# Mutating a nanobody against a Suillineae DRBM domain-containing protein

The target was a DRBM domain-containing protein from Suillineae, possibly just one domain of it: MPPSEHYRMGLNNLLQRRYGAGAANHLRWESFRTGTDHFPTWTFIAYVDGFEYGRGCGRDQGTAKEVAAEGTLSQLRRQWGHLF

The starting binder was a 119-residue nanobody (VHH): QVQLQESGGGLVQAGGSLRLSCAASGITISLNRMAWYRQTPGKQRERIAIIFRDGIALYVDSVKGRFTISRDDAKNTMYLQMNSLIPEDTAVYYCNLREPSPFGAEDFWGRGTQVTVSS

A model of the two together, with the target as the first chain:
């Protein structure tokens, strides 16, 4: 079982390689909850420089954010592969 | 029913200023990402400024330092303050609200307001 922040750590590392100091300023998160009180669904959306690069859903915020980070990391690796 | 209505456009001489407004009804702007776009004939609509739910704003380089996006949550209204206008700013300006959902988002648009900057 991966650590609870496995993909977020990978994403942060990639952004540091791309932007250096201040890399965190390029990544923003938004989130919201849907569903019922007993079965909530959390959605997280990652923005890099104001563009959506990934999103994820889960029963808790940590799970949703990790799914979003995984998608974001995959998309950025595809788009930035020529830079590394 | 969600409606967005822009106002404040018009004709202005180069170096002048305008303030655009986008009044929203049927939806709460402070809970959603909002943006200003502009479009010149024959070109695709360009996003020039974003304001996120937490109030942080981002701008494209061509307007950075000259334009300021803001909102008044009590009036449910977003603004674009445009200073030091140049003829290249001539466009139809649109406000946008994006309401996210788990598998997508719905975009709401105003009808647009014309800004014309004369030299």
């Amino acid at each position: 079982m991966p650590p609870s922040e496995h993909y977020r750590m990978g994403l942060n590392n990639l952004l540091q390689r791309r932007y250096g100091a201040g890399a965190a300023n390029h990544l923003r998160w938004e989130s919201f909850r849907t569903g019922t009180d007993h079965f909530p669904t959390w959605t997280f959306i990652a923005y890099v420089d104001g563009f959506e690069y990934g999103r994820g859903c889960g029963r808790d915020q940590g799970t949703a954010k990790e799914v979003a980070a995984e998608g974001t990391l995959s998309q950025l690796r595809r788009q930035w592969g020529h830079l590394f | 029913q969600v409606q967005l209505q822009e106002s404040g456009g018009g004709l202005v001489q180069a170096g002048g200023s305008l303030r655009l407004s986008c009044a929203a009804s049927g939806i709460t702007i402070s809970l959603n990402r909002m943006a200003w776009y502009r479009q010149t004939p024959g070109k695709q609509r360009e996003r020039i400024a974003i304001i996120f739910r937490d109030g942080i704003a981002l701008y494209v380089d061509s307007v950075k330092g000259r334009f300021t996006i803001s909102r008044d949550d009590a009036k449910n209204t977003m603004y674009l303050q445009m200073n030091s206008l140049i003829p290249e700013d001539t466009a139809v300006y649109y406000c946008n609200l994006r309401e996210p959902s788990p598998f997508g988002a719905e975009d709401f648009w105003g009808r647009g307001t014309q800004v014309t900057v004369s030299s």

The site lay mostly on the target's β-strands, where charged and aromatic side chains mingled. The nanobody's CDR2 loop covered target Arg28, Glu30, Ser31 and Tyr47, while CDR3 reached target Phe32 and Arg55. Framework Arg47 rested against target Gly50 and Phe51 and hydrogen-bonded to the glycine's backbone.

All structures and binding outcomes here were predicted computationally, and none was measured in an experiment. Each candidate was made from the running best and compared with it. Numbering is sequential along each chain, not by an antibody scheme, and residues belong to the nanobody unless identified as the target's.

## Pro102→Asp and Gly104→Leu

In CDR3, Pro102 lay against target Phe32, and the Gly104 backbone hydrogen-bonded to target Arg55. Replacing both was predicted to impair binding, and the starting design was kept. No reliable pose emerged. Proline restricts a backbone while glycine permits unusual angles, so either mutation could have reshaped the loop.

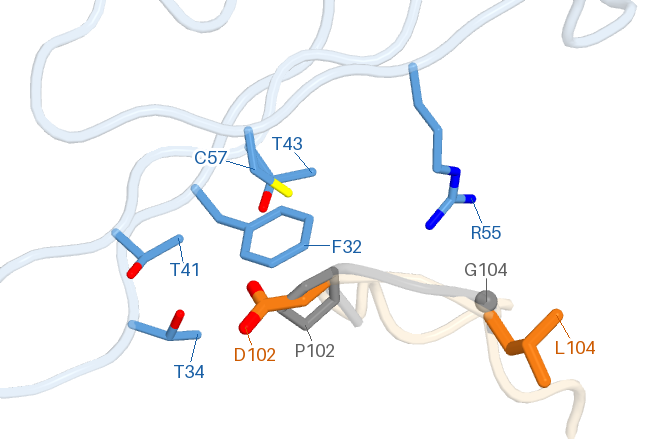
Pro102→Asp and Gly104→Leu are overlaid on the earlier pose near target Phe32 and Arg55, with old side chains gray, new ones orange and target residues blue. The close-ups each come from a single predicted structure, whose polar contacts are dashed; a bond that most other predictions lack is treated as absent in the text.

## Arg33→Leu and Gly104→Val

Arg33 in CDR1 only grazed target Glu30, while Gly104 bonded to target Arg55. This candidate was a poorer predicted binder and could not be placed with confidence. Branched valine may have strained a backbone suited to glycine, though its effect cannot be separated from leucine's.

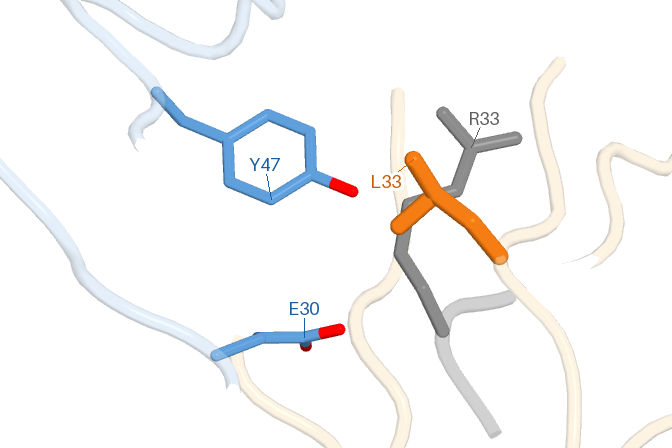
Arg33→Leu is shown beside target Glu30 and Tyr47.

## Arg53→Ser and Pro102→Leu

Arg53 in CDR2 hydrogen-bonded to the backbone of target Ser31, and Pro102 touched target Phe32. The mutations were computed to be unfavorable, leaving the pose uncertain. Serine probably lacked the reach for arginine's bond, and leucine may have loosened CDR3.

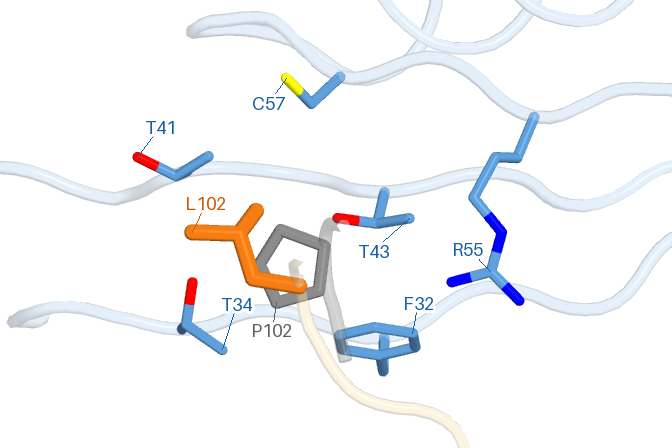
Pro102→Leu is shown near target Phe32, Thr34 and Thr43.

## Phe52→Tyr and Phe103→Leu

Phe52 in CDR2 nestled against target Arg28, Glu30 and Tyr47, whereas Phe103 in CDR3 just brushed target Arg55. The modelled interaction got weaker, with no dependable pose. The more extensive packing at position 52 makes the added hydroxyl a plausible, but unproven, cause.

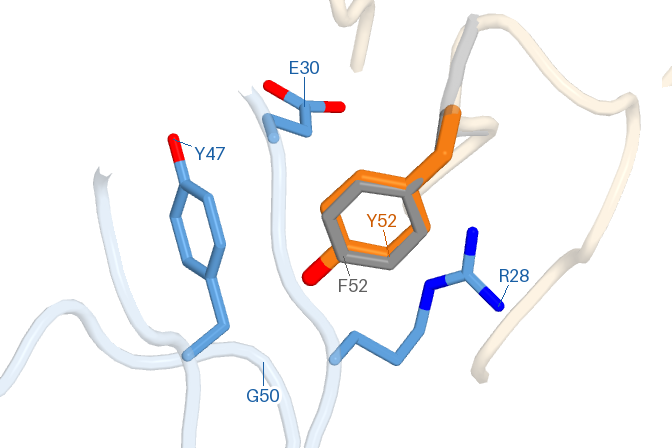
Phe52→Tyr is overlaid on the earlier pose near target Arg28, Glu30 and Tyr47.

## Phe103→Trp and Gly104→Asp

These CDR3 neighbours both met target Arg55, Phe103 marginally and Gly104 through its backbone. The candidate was predicted to bind worse, and its placement was unresolved. Aspartate can pair with arginine, but any attraction may have been outweighed by losing glycine's flexibility or accommodating a larger ring.

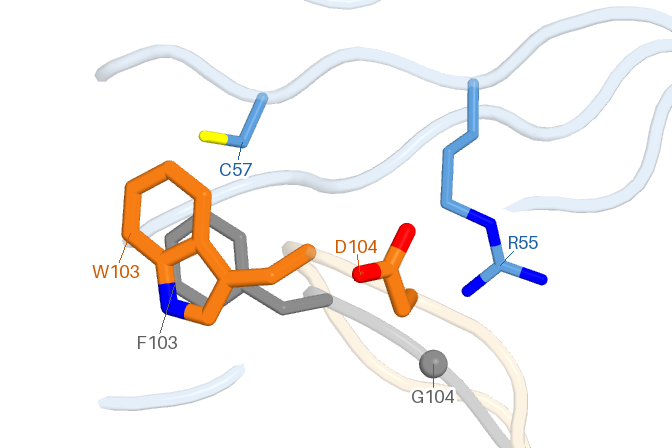
Phe103→Trp and Gly104→Asp are shown with target Arg55 and Cys57.

## Phe52→His and Gly104→Glu

Phe52 covered target Arg28, Glu30 and Tyr47, and Gly104 bonded to target Arg55. These polar replacements were predicted to impair binding, so the starting design remained the running best. Without a trustworthy pose, a smaller nonpolar surface at 52 and a more constrained backbone at 104 are only possible explanations.

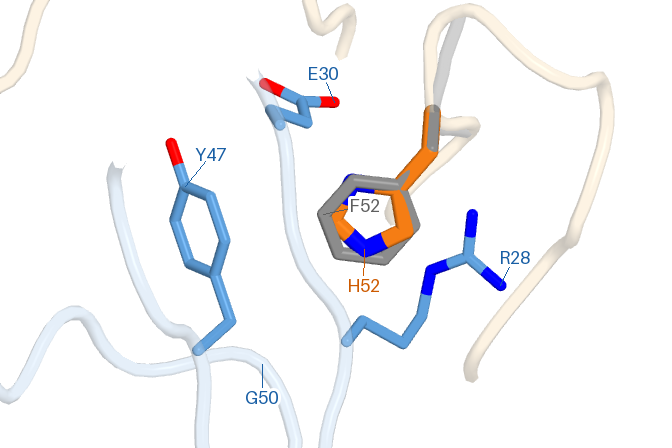
Phe52→His is overlaid on the earlier pose beside target Arg28, Glu30 and Tyr47.

## Glu99→Lys and Pro100→Asn

In CDR3, Glu99 had no consistent target contact, and Pro100 rested on target Phe32. The pair was predicted to improve binding, and both mutations were carried forward.

Asn100 kept the contact with target Phe32, reached target Ile45 and hydrogen-bonded to target Arg55. A compact amide plausibly suited this boundary between nonpolar and charged surface. Lys99 made no lasting contact, but its charge reversal may also have contributed.

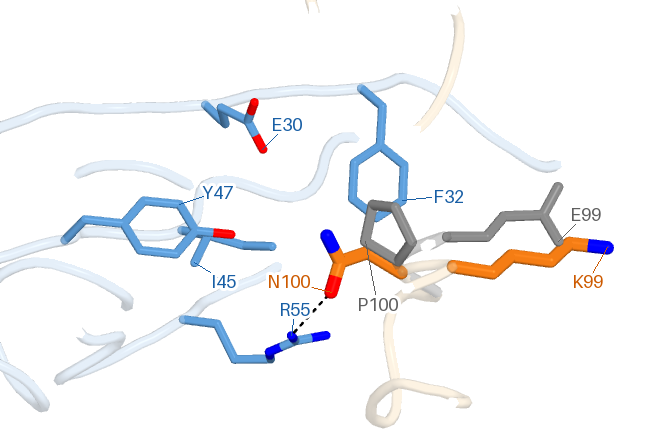
Pro100→Asn and Glu99→Lys are shown with target Phe32, Ile45 and Arg55.

## Arg53→Met and Ser101→Asp

In the new running best, Arg53 bonded to the target Ser31 backbone and, through its own backbone, to target Glu30. The backbone of CDR3's Ser101 bonded to target Arg55. The modelled interaction got much weaker, and no pose was convincing. Methionine's side chain cannot donate hydrogen bonds, which may explain part of the loss.

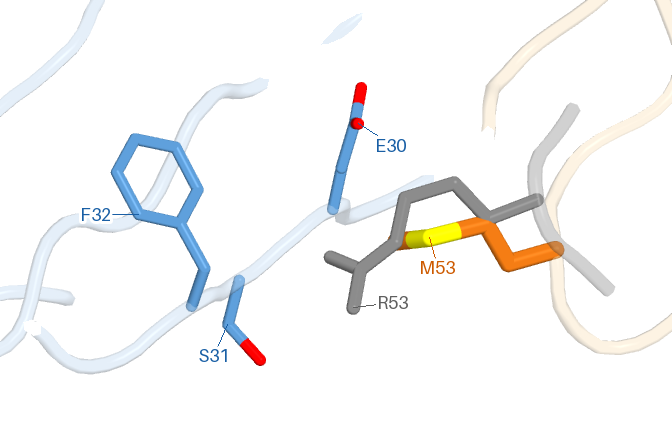
Arg53→Met is shown beside target Glu30, Ser31 and Phe32.

## Asp54→Ser and Leu58→Glu

Within CDR2, Asp54 formed a salt bridge with target Arg28, and Leu58 skimmed target Asp49 and Gly50. The result was a far poorer predicted binder with no settled pose. Serine removed the charge needed for the bridge, and glutamate may have been repelled by target Asp49.

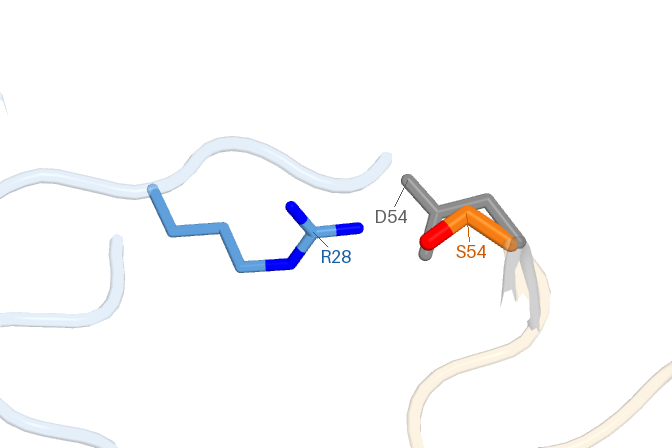
Asp54→Ser is overlaid on the earlier pose next to target Arg28.

## Thr28→Ile and Asn100→Phe

Thr28 in CDR1 had no regular partner, while Asn100 engaged target Phe32, Ile45 and Arg55. This combination was computed to be strongly unfavorable, and the complex was not reliably placed. Phenylalanine could not reproduce the amide's hydrogen bonding and may have been too bulky.

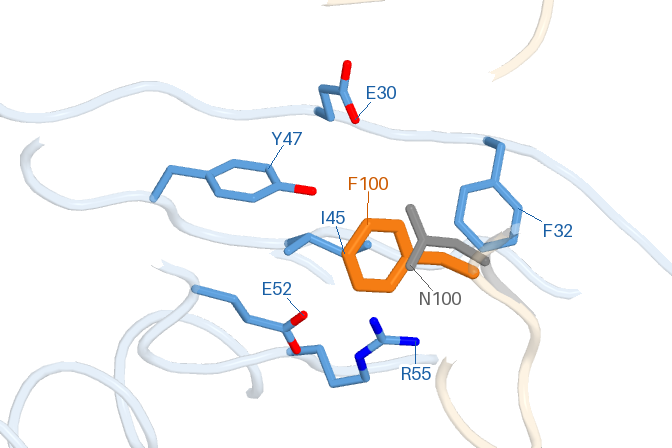
Asn100→Phe is overlaid on the earlier pose among target Phe32, Ile45 and Arg55.

## Leu58→Phe and Gly104→Thr

Leu58 lightly touched target Asp49 and Gly50, and Gly104 bonded to target Arg55. The candidate was predicted to bind much worse. Phe58 pressed against target Arg28, Asp49 and Gly50, but Thr104 lost the backbone bond and only grazed target Arg55. The extra packing apparently could not offset a disturbed CDR3, or was itself unhelpful.

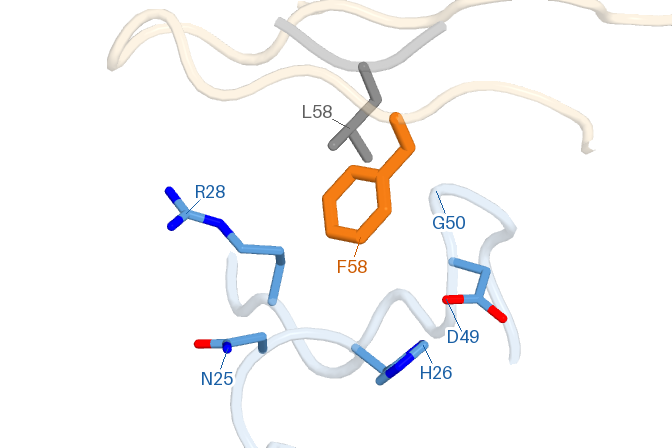
Leu58→Phe is shown with target Arg28, Asp49 and Gly50.

## Ile56→Glu and Gly104→Asp

Ile56 in CDR2 leaned on target Arg28, while Gly104 held target Arg55 through its backbone. These acidic mutations were predicted to impair binding.

Glu56 formed a salt bridge with target Arg28, and Arg33 and Ile50 gained packing against target Tyr47 and Gly50, respectively. However, Asp104 scarcely reached target Arg55, and Asn100 lost both its bond to that arginine and its contact with target Ile45. The CDR3 losses probably outweighed the gains.

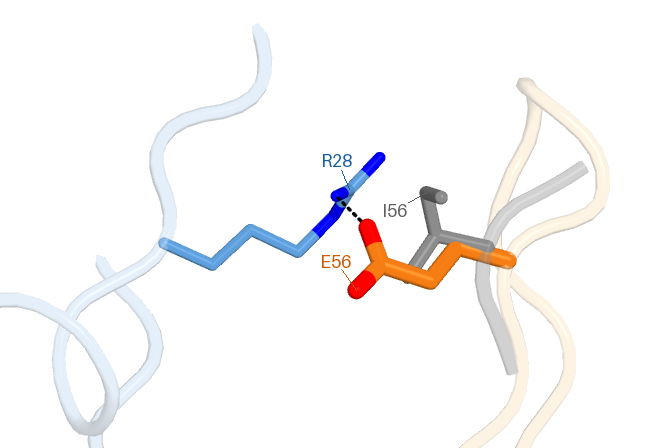
Ile56→Glu is shown beside target Arg28.

## Leu58→Gln and Ser101→Ile

Leu58 sat at the fringe of target Asp49 and Gly50, and the Ser101 backbone bonded to target Arg55. The modelled interaction got weaker.

Yet Gln58 hydrogen-bonded to the target Gly50 backbone, Ile101 preserved serine's backbone bond, Asn100 bonded to target Tyr47, and Phe103 met target Cys57. These contacts do not explain the outcome.

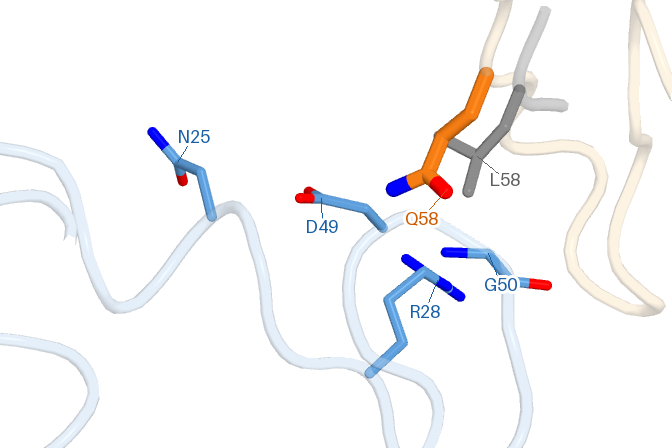
Leu58→Gln is shown near target Arg28, Asp49 and Gly50.

## Arg53→His and Asn100→Ser

Arg53 bonded to target Glu30 and Ser31, while Asn100 contacted target Phe32, Ile45 and Arg55. Shortening both side chains gave a much poorer predicted binder, without a credible pose. Both replacements can form hydrogen bonds, but they may have fallen short of the original partners.

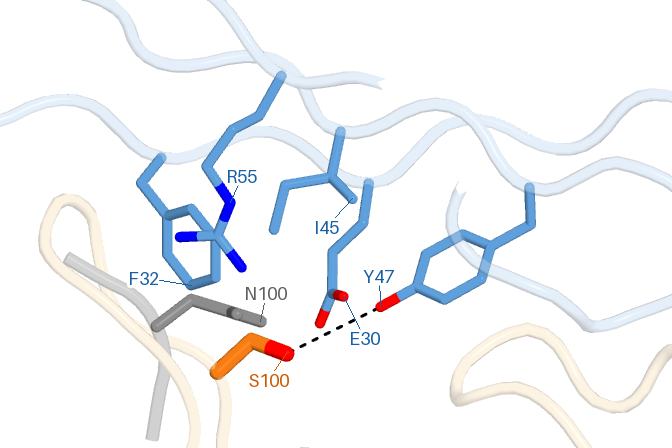
Asn100→Ser is shown among target Phe32, Ile45 and Arg55.

## Leu58→Ile and Pro102→Ile

Leu58 brushed target Asp49 and Gly50, and Pro102 lay on target Phe32. The mutations were computed to be highly unfavorable, and the pose was indeterminate. Both positions stayed nonpolar, suggesting that shape mattered, perhaps through the bend that proline imposed on CDR3.

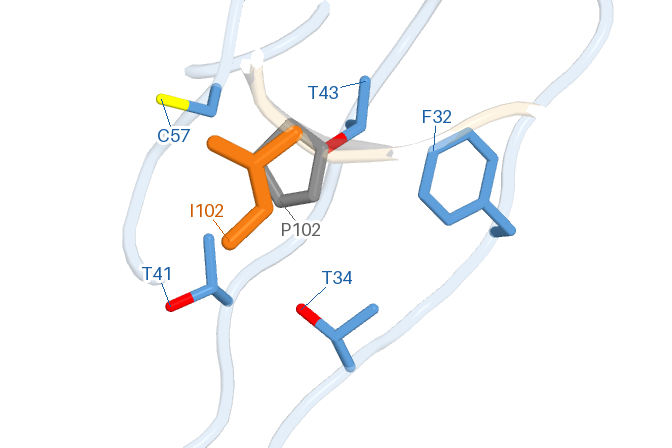
Pro102→Ile is shown near target Phe32, Thr34 and Thr43.

## Leu31→Glu and Arg33→Ile

In CDR1, Leu31 lacked a stable target contact, and Arg33 now made glancing contact with target Tyr47. This candidate was predicted to bind better and became the running best, retaining Lys99 and Asn100.

Ile33 settled against target Glu30 and Tyr47, and Asn100 gained a hydrogen bond to that tyrosine. A compact hydrophobic side chain may have fitted beside the ring better than flexible arginine did. Glu31 found no steady partner, although an indirect contribution remains possible.

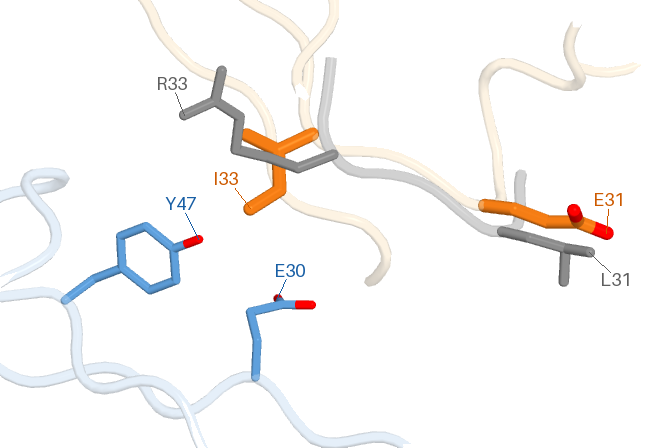
Arg33→Ile and Leu31→Glu are shown with target Glu30 and Tyr47.

## Asp54→Tyr and Arg98→Lys

Asp54 paired with target Arg28, and Arg98 in CDR3 hardly touched target Glu52. The mutations were predicted to impair binding severely, and no reliable pose was found. Since lysine preserved the charge at a marginal contact, losing the Asp54 salt bridge seems the likelier cause.

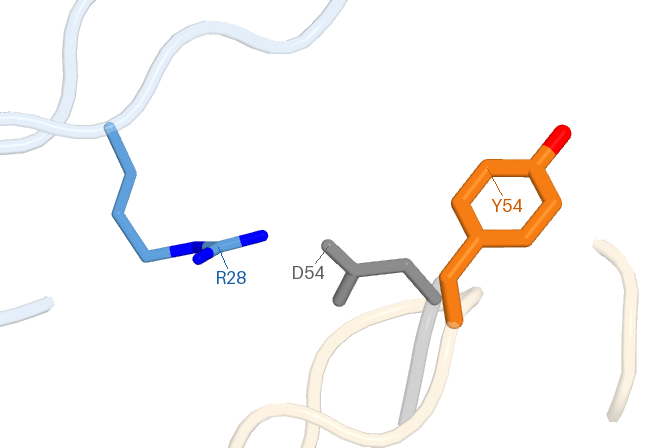
Asp54→Tyr is overlaid on the earlier pose beside target Arg28.

## Phe52→Tyr and Arg53→Lys

Phe52 rested on target Arg28, Glu30 and Tyr47. Arg53 now formed a salt bridge with target Glu30 while still bonding to the target Ser31 backbone. With these conservative mutations, the modelled interaction got far weaker.

Tyr52 stayed against target Arg28 and Tyr47 and bonded to the target Gly50 backbone, but lost its packing against target Glu30. Lys53 kept the salt bridge but not the bond to target Ser31. Matching aromaticity and charge was apparently insufficient: the hydroxyl may have displaced the ring, and lysine lacks arginine's broad hydrogen-bonding head.

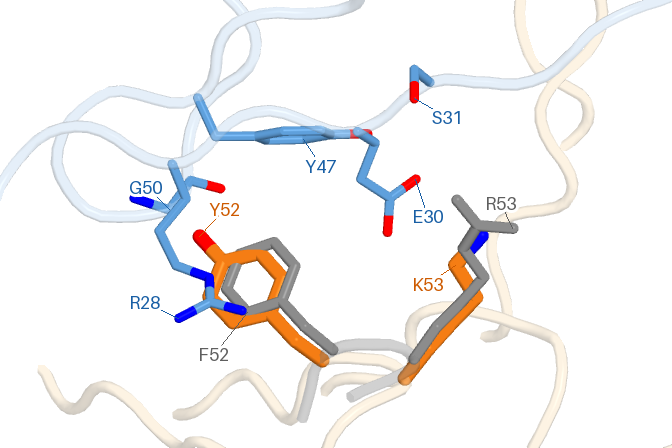
Phe52→Tyr and Arg53→Lys are shown with target Arg28, Glu30, Ser31, Tyr47 and Gly50.

## Phe52→Leu and Arg53→Ser

Together, Phe52 and Arg53 spanned target Arg28, Glu30, Ser31 and Tyr47. The candidate was predicted to bind far worse. Its pose shifted, leaving Leu52 in faint contact with target Glu30 and Ser53 with target Arg55. Arg47 lost its packing against target Gly50, and Asp54 its bridge to target Arg28, suggesting that the original pair helped position the whole nanobody.

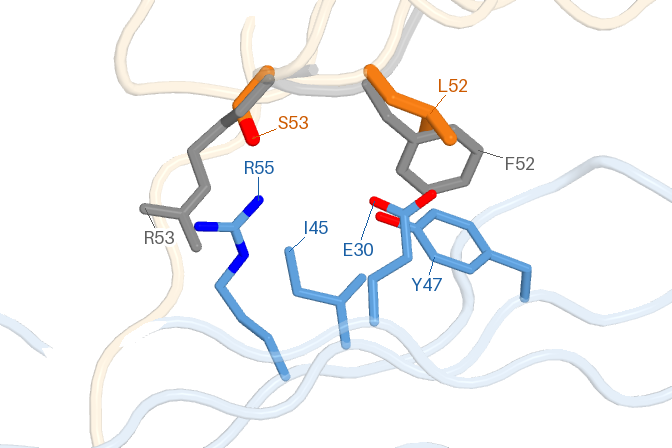
Phe52→Leu and Arg53→Ser are shown near target Glu30, Tyr47 and Arg55, with the old binder overlaid on the new pose.

## The final design and what the predictions favor

The best design overall carried Leu31→Glu, Arg33→Ile, Glu99→Lys and Pro100→Asn: QVQLQESGGGLVQAGGSLRLSCAASGITISENIMAWYRQTPGKQRERIAIIFRDGIALYVDSVKGRFTISRDDAKNTMYLQMNSLIPEDTAVYYCNLRKNSPFGAEDFWGRGTQVTVSS

It was predicted to bind far better than the starting nanobody, with moderate confidence in the modelled interface.

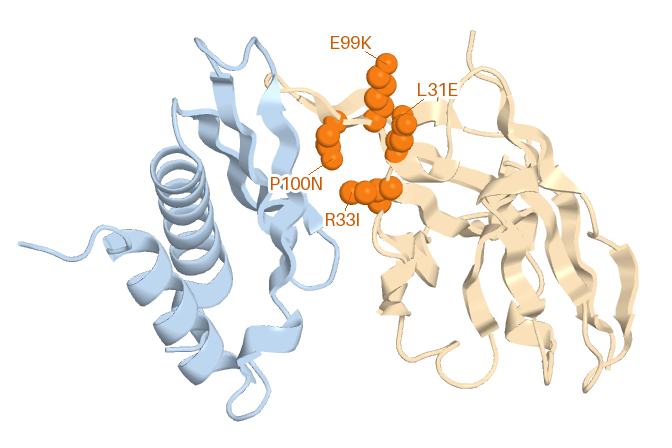
The final complex is shown with the target pale blue, the binder pale orange and the mutated side chains as orange spheres.

Because mutations came in pairs, preferences at single positions are inferences. Around target Arg28, Glu30 and Tyr47, the predictions favor nonpolar packing bordered by complementary charges. Compact Ile33, aromatic Phe52 and aliphatic Ile56 supplied the packing, while long, basic Arg53 reached target Glu30 and Ser31, and acidic Asp54 paired with target Arg28. Leu58 and Arg47 covered the target's Asp49–Gly50 loop.

In CDR3, the predictions favor a small amide at 100, where asparagine lay against target Phe32 and Ile45 and bonded to target Tyr47 and Arg55. They also favor keeping Pro102 against target Phe32, with Ser101 and Gly104 presenting their backbones to target Arg55.

They disfavor replacing Gly104 or Pro102, removing the charge at 54, or exchanging Phe52 and Arg53 even for close relatives. New contacts at 56 or 58 were no guarantee of stronger predicted binding, and both gains came with the CDR2 sequence and the CDR3 backbone bonds intact.